Designing an antibody against a Paenibacillus oxidase family protein

How can an antibody cover a cluster of oily rings while satisfying the polar and charged groups around them? That is the problem at this site on a pyridoxamine 5'-phosphate oxidase family protein from Paenibacillus, where phenylalanines lie among serines, threonines, lysines and a glutamate. All structures and outcomes here are computed from predictions of the interface, and none is measured.

Target sequence: MDYVQGFKEIMEVSGHLALATSADNKPNVRVMSHFYDADQGIVYVSTFKQSPKTAEFAANDKIAFTTLPEAATGRLVRVTDATVKKSEHSVYDLEAGFTKNNPSFAFTLKEAGPMFEVYEFHFNEAIVTMGHMQMETITL

Starting antibody variable domains: VH: QVQLQESGPGLVKPSQTLSLTCSFSGFSFDPDFSIIGWIRQPSGKGLEWLAHILLRGTIYYNPSLKSRLTISKDTSKNQVSLKITSVTAADTAVYFCAHSHLVNLESNYWGQGTLVTVSS VL: DIQMTQSTSSLSASVGDRVTITCRASQSIDKGLNWYQQKPGKAVKLLIYYTDLLASGVPSRFSGSGSGTDYTLTISSLQQEDFATYFCQQYSLSSATFGQGTKLEIK

The predicted pose of the binder on its target:
Amino acid sequence: MDYVQGFKEIMEVSGHLALATSADNKPNVRVMSHFYDADQGIVYVSTFKQSPKTAEFAANDKIAFTTLPEAATGRLVRVTDATVKKSEHSVYDLEAGFTKNNPSFAFTLKEAGPMFEVYEFHFNEAIVTMGHMQMETITL
Amino acid sequence: QVQLQESGPGLVKPSQTLSLTCSFSGFSFDPDFSIIGWIRQPSGKGLEWLAHILLRGTIYYNPSLKSRLTISKDTSKNQVSLKITSVTAADTAVYFCAHSHLVNLESNYWGQGTLVTVSS
Amino acid sequence: DIQMTQSTSSLSASVGDRVTITCRASQSIDKGLNWYQQKPGKAVKLLIYYTDLLASGVPSRFSGSGSGTDYTLTISSLQQEDFATYFCQQYSLSSATFGQGTKLEIK
């Protein structure tokens, strides 16, 4: 299996990532739900309007993230050089993406959809881990 | 793994204030979406939801009890507290705290519960 | 406000039986329904969320279904450890409402 194919397989089924932010020389990290749009090469996340993380995005648009290791294989994708921007899409425009690997997000959207806004993670490189000592950087 | 533990006084006299604390740990998802709730169960009866708080601060109360309830958080200690004023024998129950998550609905964990008896 | 009714308060069954527990909402709910298991001396455990999604670590013999006002929990082949009380819950951001519970007893 090549690392580009590994990237595609991991991102297709990944539902969670750990997102690192930094503002005023203070780092922060949290696990978020997400989906990857393979056609555009964009990671989408949703979060509360006026969440502390949205102020962090505005202060510094440089972010990093990692998918969580797959339970059976330990495979993951890590991106150390990404930018974040607020999406022009609403959470409603992207419901199909957010529900693909998290069907109960339909309930979240019904209950709290107006509270959410969407962000895009843009990146050109990823570090793909396929197993112990099996790691390469790919260009996208 | 999320773990929750209730602590309370065991015995409270009528007309006093009942104070409960939920200590929690082990969050695996964005805590902005975490919800801590209080539920009670009188002996031999069903479950009654009392209140919950998003750890961001938004609070919801059971309307039938709202005038007697105060829920608060201390995020530095990973604790959520509930106060119930002017207790009567009807407030005798097992009190549970529970964690849920607004985005990952599978994340739902309860404490073991703590018995509170209201008696002279 | 929405009321949740479990019309059967107690149900007797044998190991290996297929068991169905029902829950009715006072008005249509949009699949925001959970099922819980309660045993004496143990923490309440989530079994099913969002009507039919199996919570992690829950055996596949448990399943949920329903829509509108009528919801069910099914245990396809009852095991000794499944004797417990089962609650449905309608869940919303601003509230939660539980059914009265159905106690599943060994026959």

Antibody residues carry HC for heavy chain or LC for light chain, and unlabelled residues belong to the target. Numbering is sequential along each chain. Each variant is built on and compared with the running best, initially the starting design.

What does LC Y50F do in the CDR-L2 loop?

Result: By the model, binding is about as likely as before. Without its hydroxyl, the ring still lies against Ser104 and Phe107 and adds Pro103, while HC Val103 loses a backbone hydrogen bond to Asn102. The hydroxyl seems dispensable, but the change is not kept.

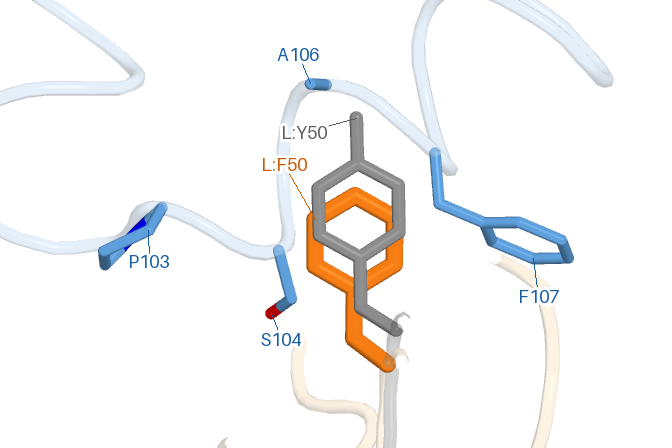
LC Y50F beside Pro103, Ser104 and Phe107, with the old side chain gray, the new one orange and target residues blue. Only one of the repeated predictions is pictured each time, with dashes for its possible hydrogen bonds; the text counts only contacts that most of the models share.

What about LC L53V in CDR-L2 with LC Y91R in CDR-L3?

Result: This variant is less likely to bind, by the model, and is dropped. The shorter LC Val53 lets go of Ser104, as does LC Tyr49. LC Arg91 only grazes Phe107, where the tyrosine rested. A charged chain probably suits that ring poorly, though either change could be responsible.

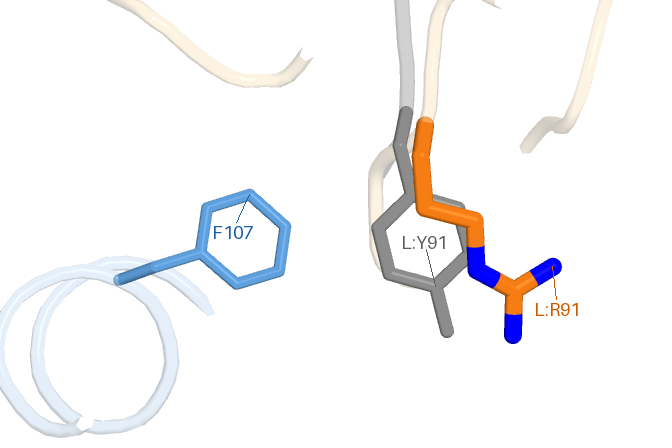
LC Y91R beside Phe107.

How do HC T58D in CDR-H2 and LC G32A in CDR-L1 fare?

Result: The model finds binding more likely, and both changes enter the running best. LC Ala32 sets a methyl group against Phe107, which glycine scarcely reached, and HC Asp58 newly brushes Met115. The added nonpolar contact may help, but it is not tested alone. Meanwhile, HC Leu54 leaves Phe48, LC Asp30 stops packing against Lys110, and HC Val103 loses its bond to Asn102.

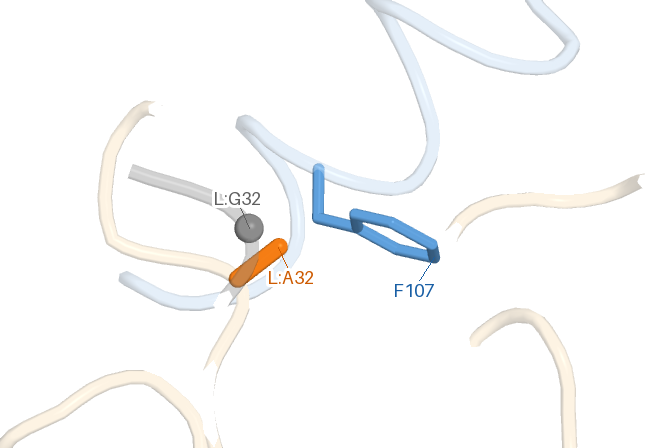
LC G32A beside Phe107.

What if HC L102D in CDR-H3 comes with LC A32S and LC L93F?

Result: Binding becomes far less likely in the model, so none is kept. HC Leu102 lay against Phe48 and made a backbone hydrogen bond to Thr108, whereas aspartate merely skims His16. LC Phe93 trades packing and a backbone bond at Glu111 for contact with Ala112. LC Ser32 still meets Phe107, but HC Leu105 leaves Ser104. Placing a charge in oily surroundings is one plausible cost.

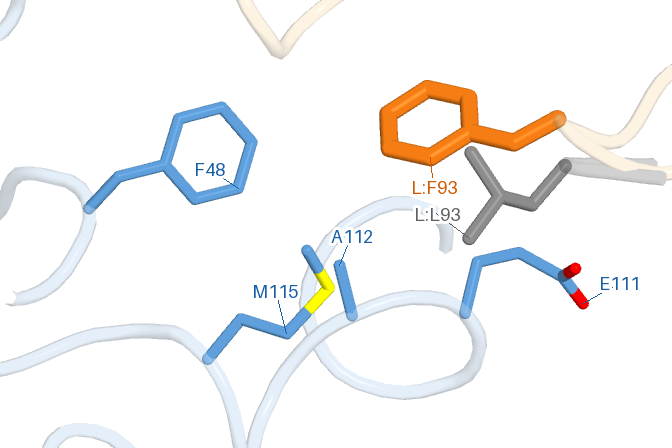
LC L93F with Phe48, Glu111, Ala112 and Met115.

What follows from LC K31R in CDR-L1?

Result: The predicted chance of binding is about the same, and the running best stands. Neither positive side chain holds a steady target contact, which may explain the indifference. Elsewhere, HC Arg56 picks up Met115.

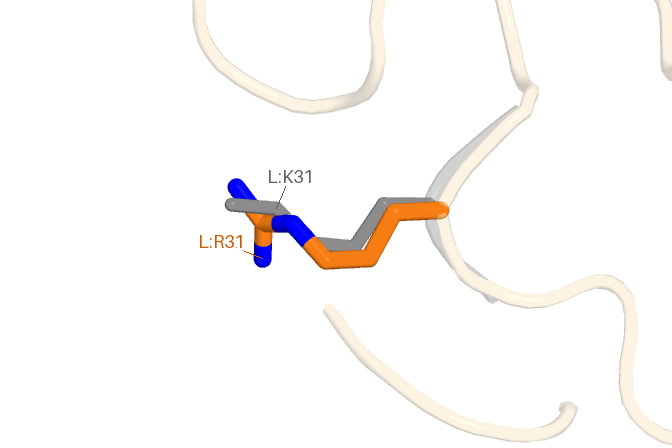
LC K31R, with no target residue near enough to draw.

How about HC D58I, HC L105F and LC D30E together?

Result: The model rates this variant less likely to bind, and it is set aside. HC Ile58 still brushes Met115, and HC Phe105 meets Ser104 and Phe107 as leucine did. LC Glu30 keeps a salt bridge to Lys110 and adds packing there. CDR-H3 also gains contacts with Thr108 and Asn102, so the contacts do not explain the decline.

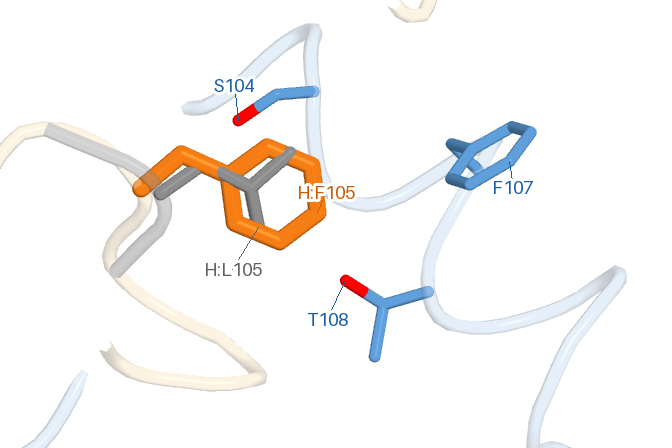
HC L105F with Ser104, Phe107 and Thr108.

What happens with HC D32E in CDR-H1 and HC R56D in CDR-H2?

Result: Binding is less likely, by the model, and the pair is dropped. HC Glu32 keeps the Lys53 salt bridge, moves its hydrogen bond from Ser51 to Thr47 and reaches Phe48. HC Asp56 loses arginine's contact with Phe48, possibly because it is too short to lie along the ring. Elsewhere, HC Asp30 leaves Arg30 and LC Leu53 gains Pro103.

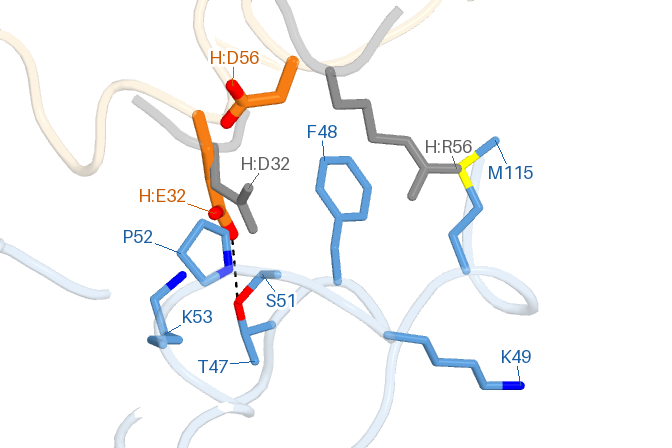
HC D32E and HC R56D with Thr47, Phe48, Ser51 and Lys53.

What does HC F33W do in CDR-H1?

Result: It makes binding less likely in the model, so phenylalanine stays. Both rings sit against Thr47, Phe48 and Phe116. The unchanged partners offer no explanation, though the bulkier tryptophan may fit less comfortably among them.

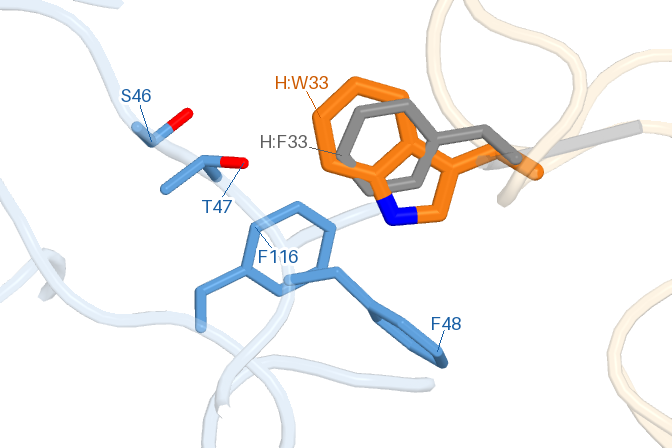
HC F33W with Thr47, Phe48 and Phe116.

Where do HC D30G, HC L102N and LC Y50F lead?

Result: This variant is predicted to be far less likely to bind and is discarded. The model cannot place it reliably, so its contacts are unknown. Previously, HC Asp30 touched Arg30, bonded backbone to backbone with Val31 and paired with Lys53, while HC Leu102 engaged Phe48 and Thr108. Since LC Y50F alone made little difference earlier, suspicion falls on the heavy chain changes.

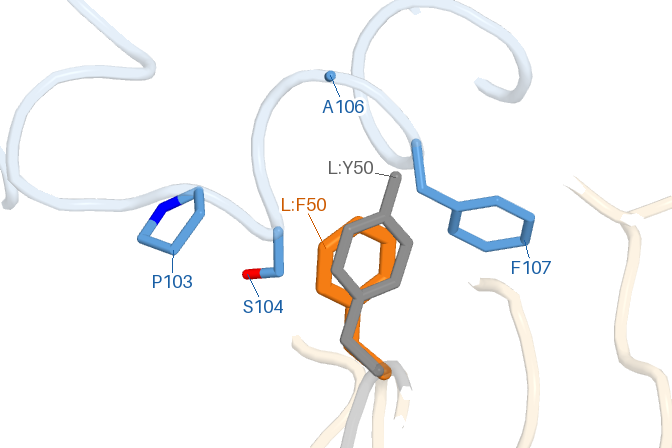
LC Y50F with Pro103, Ser104, Ala106 and Phe107.

What comes of HC D30E, LC L93I and the framework change LC Y49S?

Result: By the model, binding is far less likely, and none is carried forward. HC Glu30 retains the Val31 backbone bond but loses Arg30 and Lys53, suggesting that length matters as well as charge. LC Ser49 loses Ser104, while LC Ile93 preserves the Glu111 contacts. HC Asp32 also releases Ser51, and new CDR-H3 hydrogen bonds to Ser104 and His16 apparently cannot compensate.

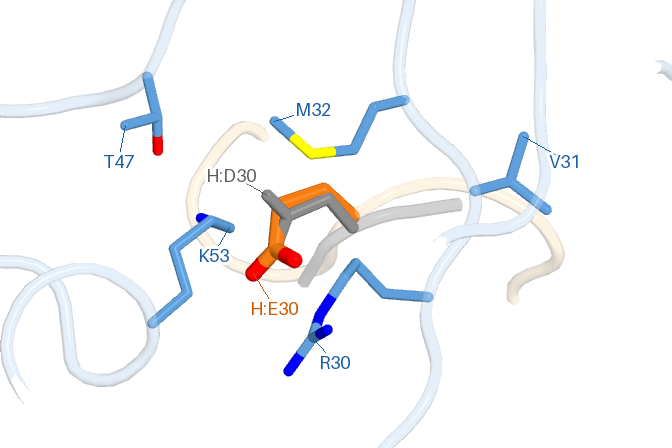
HC D30E with Arg30, Val31 and Lys53.

How does HC L105V fare alongside LC Y91F?

Result: The model finds it about equally likely to bind, leaving the running best unchanged. HC Val105 keeps Ser104 but gives up Phe107, which LC Phe91 still contacts without a hydroxyl. New CDR-H3 contacts with Phe116, Asn102 and His16 may offset the loss.

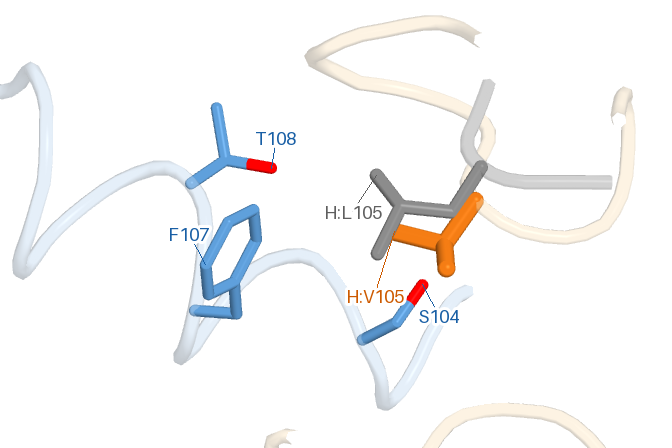
HC L105V with Ser104, Phe107 and Thr108.

What about HC S28I in CDR-H1?

Result: This variant is more likely to bind, by the model, and becomes the running best. Isoleucine only grazes Val31, as serine did, so the benefit may be indirect. HC Leu102 gains Phe116, HC Val103 regains its backbone bond to Asn102, and HC Asn104 hydrogen bonds to His16, although LC Tyr50 leaves Pro103.

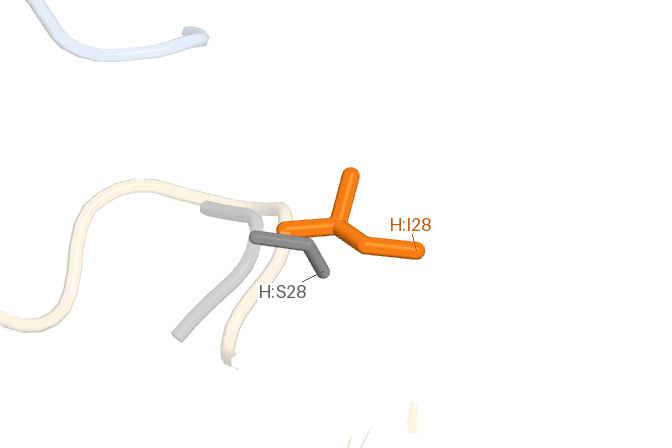
HC S28I, with no target residue near enough to draw.

What happens when HC F29Y, HC D32E and HC D58N are combined?

Result: Binding is predicted to be more likely, and all three join the running best. HC Glu32 keeps the Ser51 hydrogen bond and Lys53 salt bridge, and its longer chain now rests against Phe48 and Ser51. HC Tyr29 retains His16 and Val31, and HC Asn58 still skims Met115. HC Arg56 adds a hydrogen bond to the Lys49 backbone, and HC Leu102 reaches Ala112. No single change can take the credit, but the outcome suggests that HC R56D was the liability when paired with HC D32E.

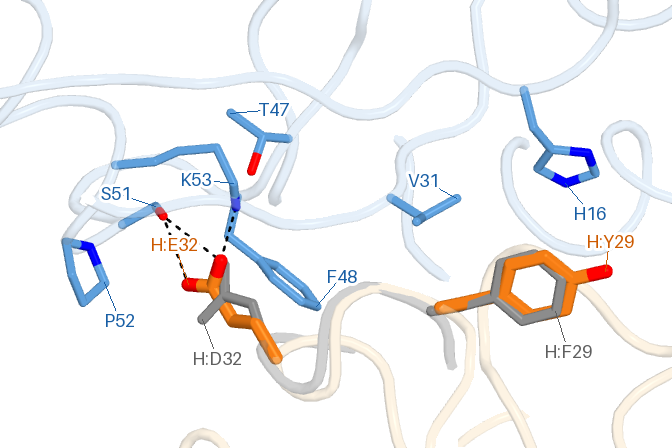
HC D32E and HC F29Y with His16, Val31, Phe48, Ser51 and Lys53.

What do HC I28P and the CDR-H3 change HC N104F do?

Result: They leave the antibody less likely to bind, by the model, and are dropped. HC Asn104 hydrogen bonded to His16 and Ser33, whereas phenylalanine simply presses against them and Met32. Losing those bonds may be costly. HC Pro28 still grazes Val31 but could also constrain its loop.

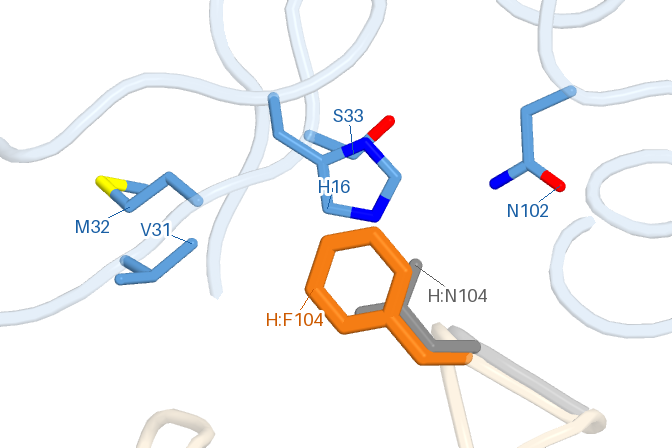
HC N104F with His16, Met32 and Ser33.

And HC N104L with LC A32S?

Result: The model again finds binding less likely, so the running best stands. HC Leu104 touches His16 but cannot make asparagine's hydrogen bonds, echoing the phenylalanine variant. LC Ser32 keeps contact with Phe107, though its hydroxyl may suit that ring less well.

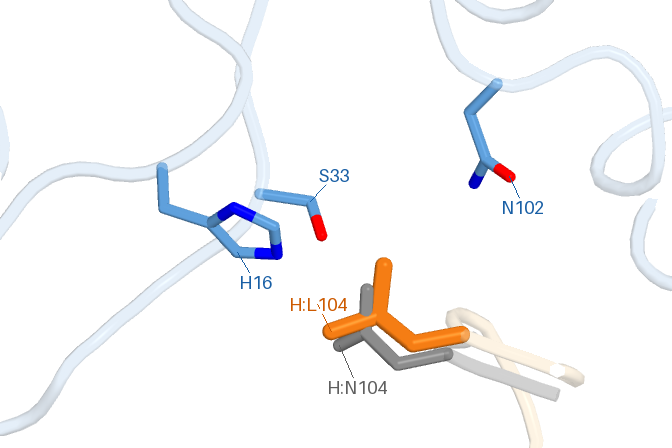
HC N104L with His16, Ser33 and Asn102.

What does HC Y29N do in CDR-H1?

Result: Binding is far less likely, by the model, and tyrosine stays. Asparagine keeps Val31 but loses His16. HC Val103 also loses its Asn102 bond, while HC Glu32 gains one to Thr47. Since phenylalanine and tyrosine both reach His16, an aromatic ring appears important here.

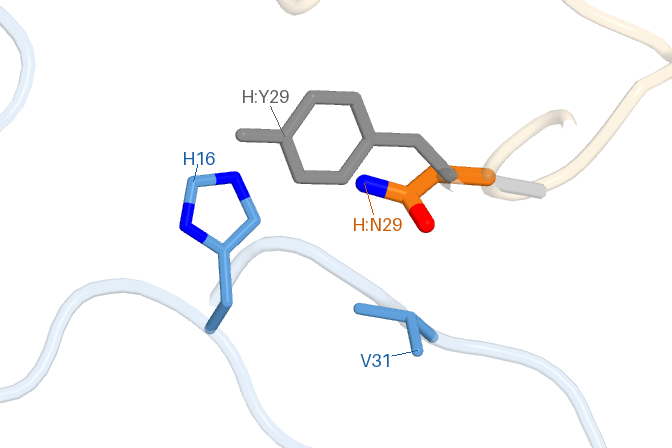
HC Y29N with His16 and Val31.

The best design overall carries HC S28I, HC F29Y, HC D32E, HC T58N and LC G32A. By the model, it is far more likely to bind than the start, and its interface is confidently predicted.

Final sequences: VH: QVQLQESGPGLVKPSQTLSLTCSFSGFIYDPEFSIIGWIRQPSGKGLEWLAHILLRGNIYYNPSLKSRLTISKDTSKNQVSLKITSVTAADTAVYFCAHSHLVNLESNYWGQGTLVTVSS VL: DIQMTQSTSSLSASVGDRVTITCRASQSIDKALNWYQQKPGKAVKLLIYYTDLLASGVPSRFSGSGSGTDYTLTISSLQQEDFATYFCQQYSLSSATFGQGTKLEIK

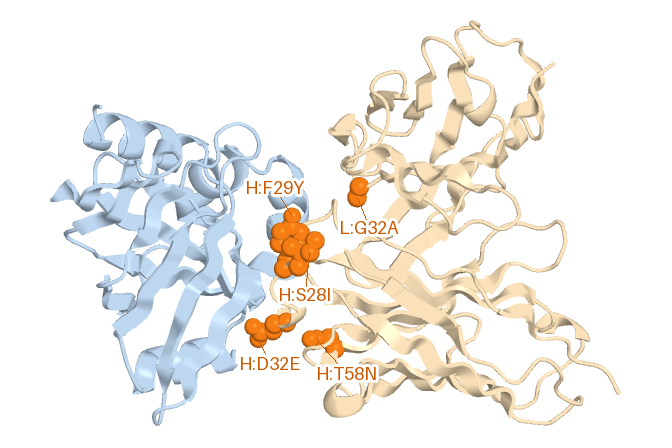
The final complex, with the target pale blue, the antibody pale orange and side chains that differ from the start as orange spheres.

What does this target want from a binder? In CDR-H1, the predictions favor an aromatic ring at HC 29 against His16 and Val31, and phenylalanine over tryptophan at HC 33 beside Phe48 and Phe116. Isoleucine is preferred to serine at HC 28, despite little direct contact.

Combined changes give less certain guidance. The predictions favor HC Asp30 and HC Glu32 as acidic partners for Lys53, HC Arg56 and nonpolar HC Leu102 against Phe48, and HC Asn104 hydrogen bonding to His16 and Ser33. Around Phe107, they favor small LC Ala32 and rings at LC 50 and LC 91, whose hydroxyls seem optional. They argue against polar residues at HC 102, oily ones at HC 104, a short acid at HC 56, and replacing HC Asp30, even with glutamate.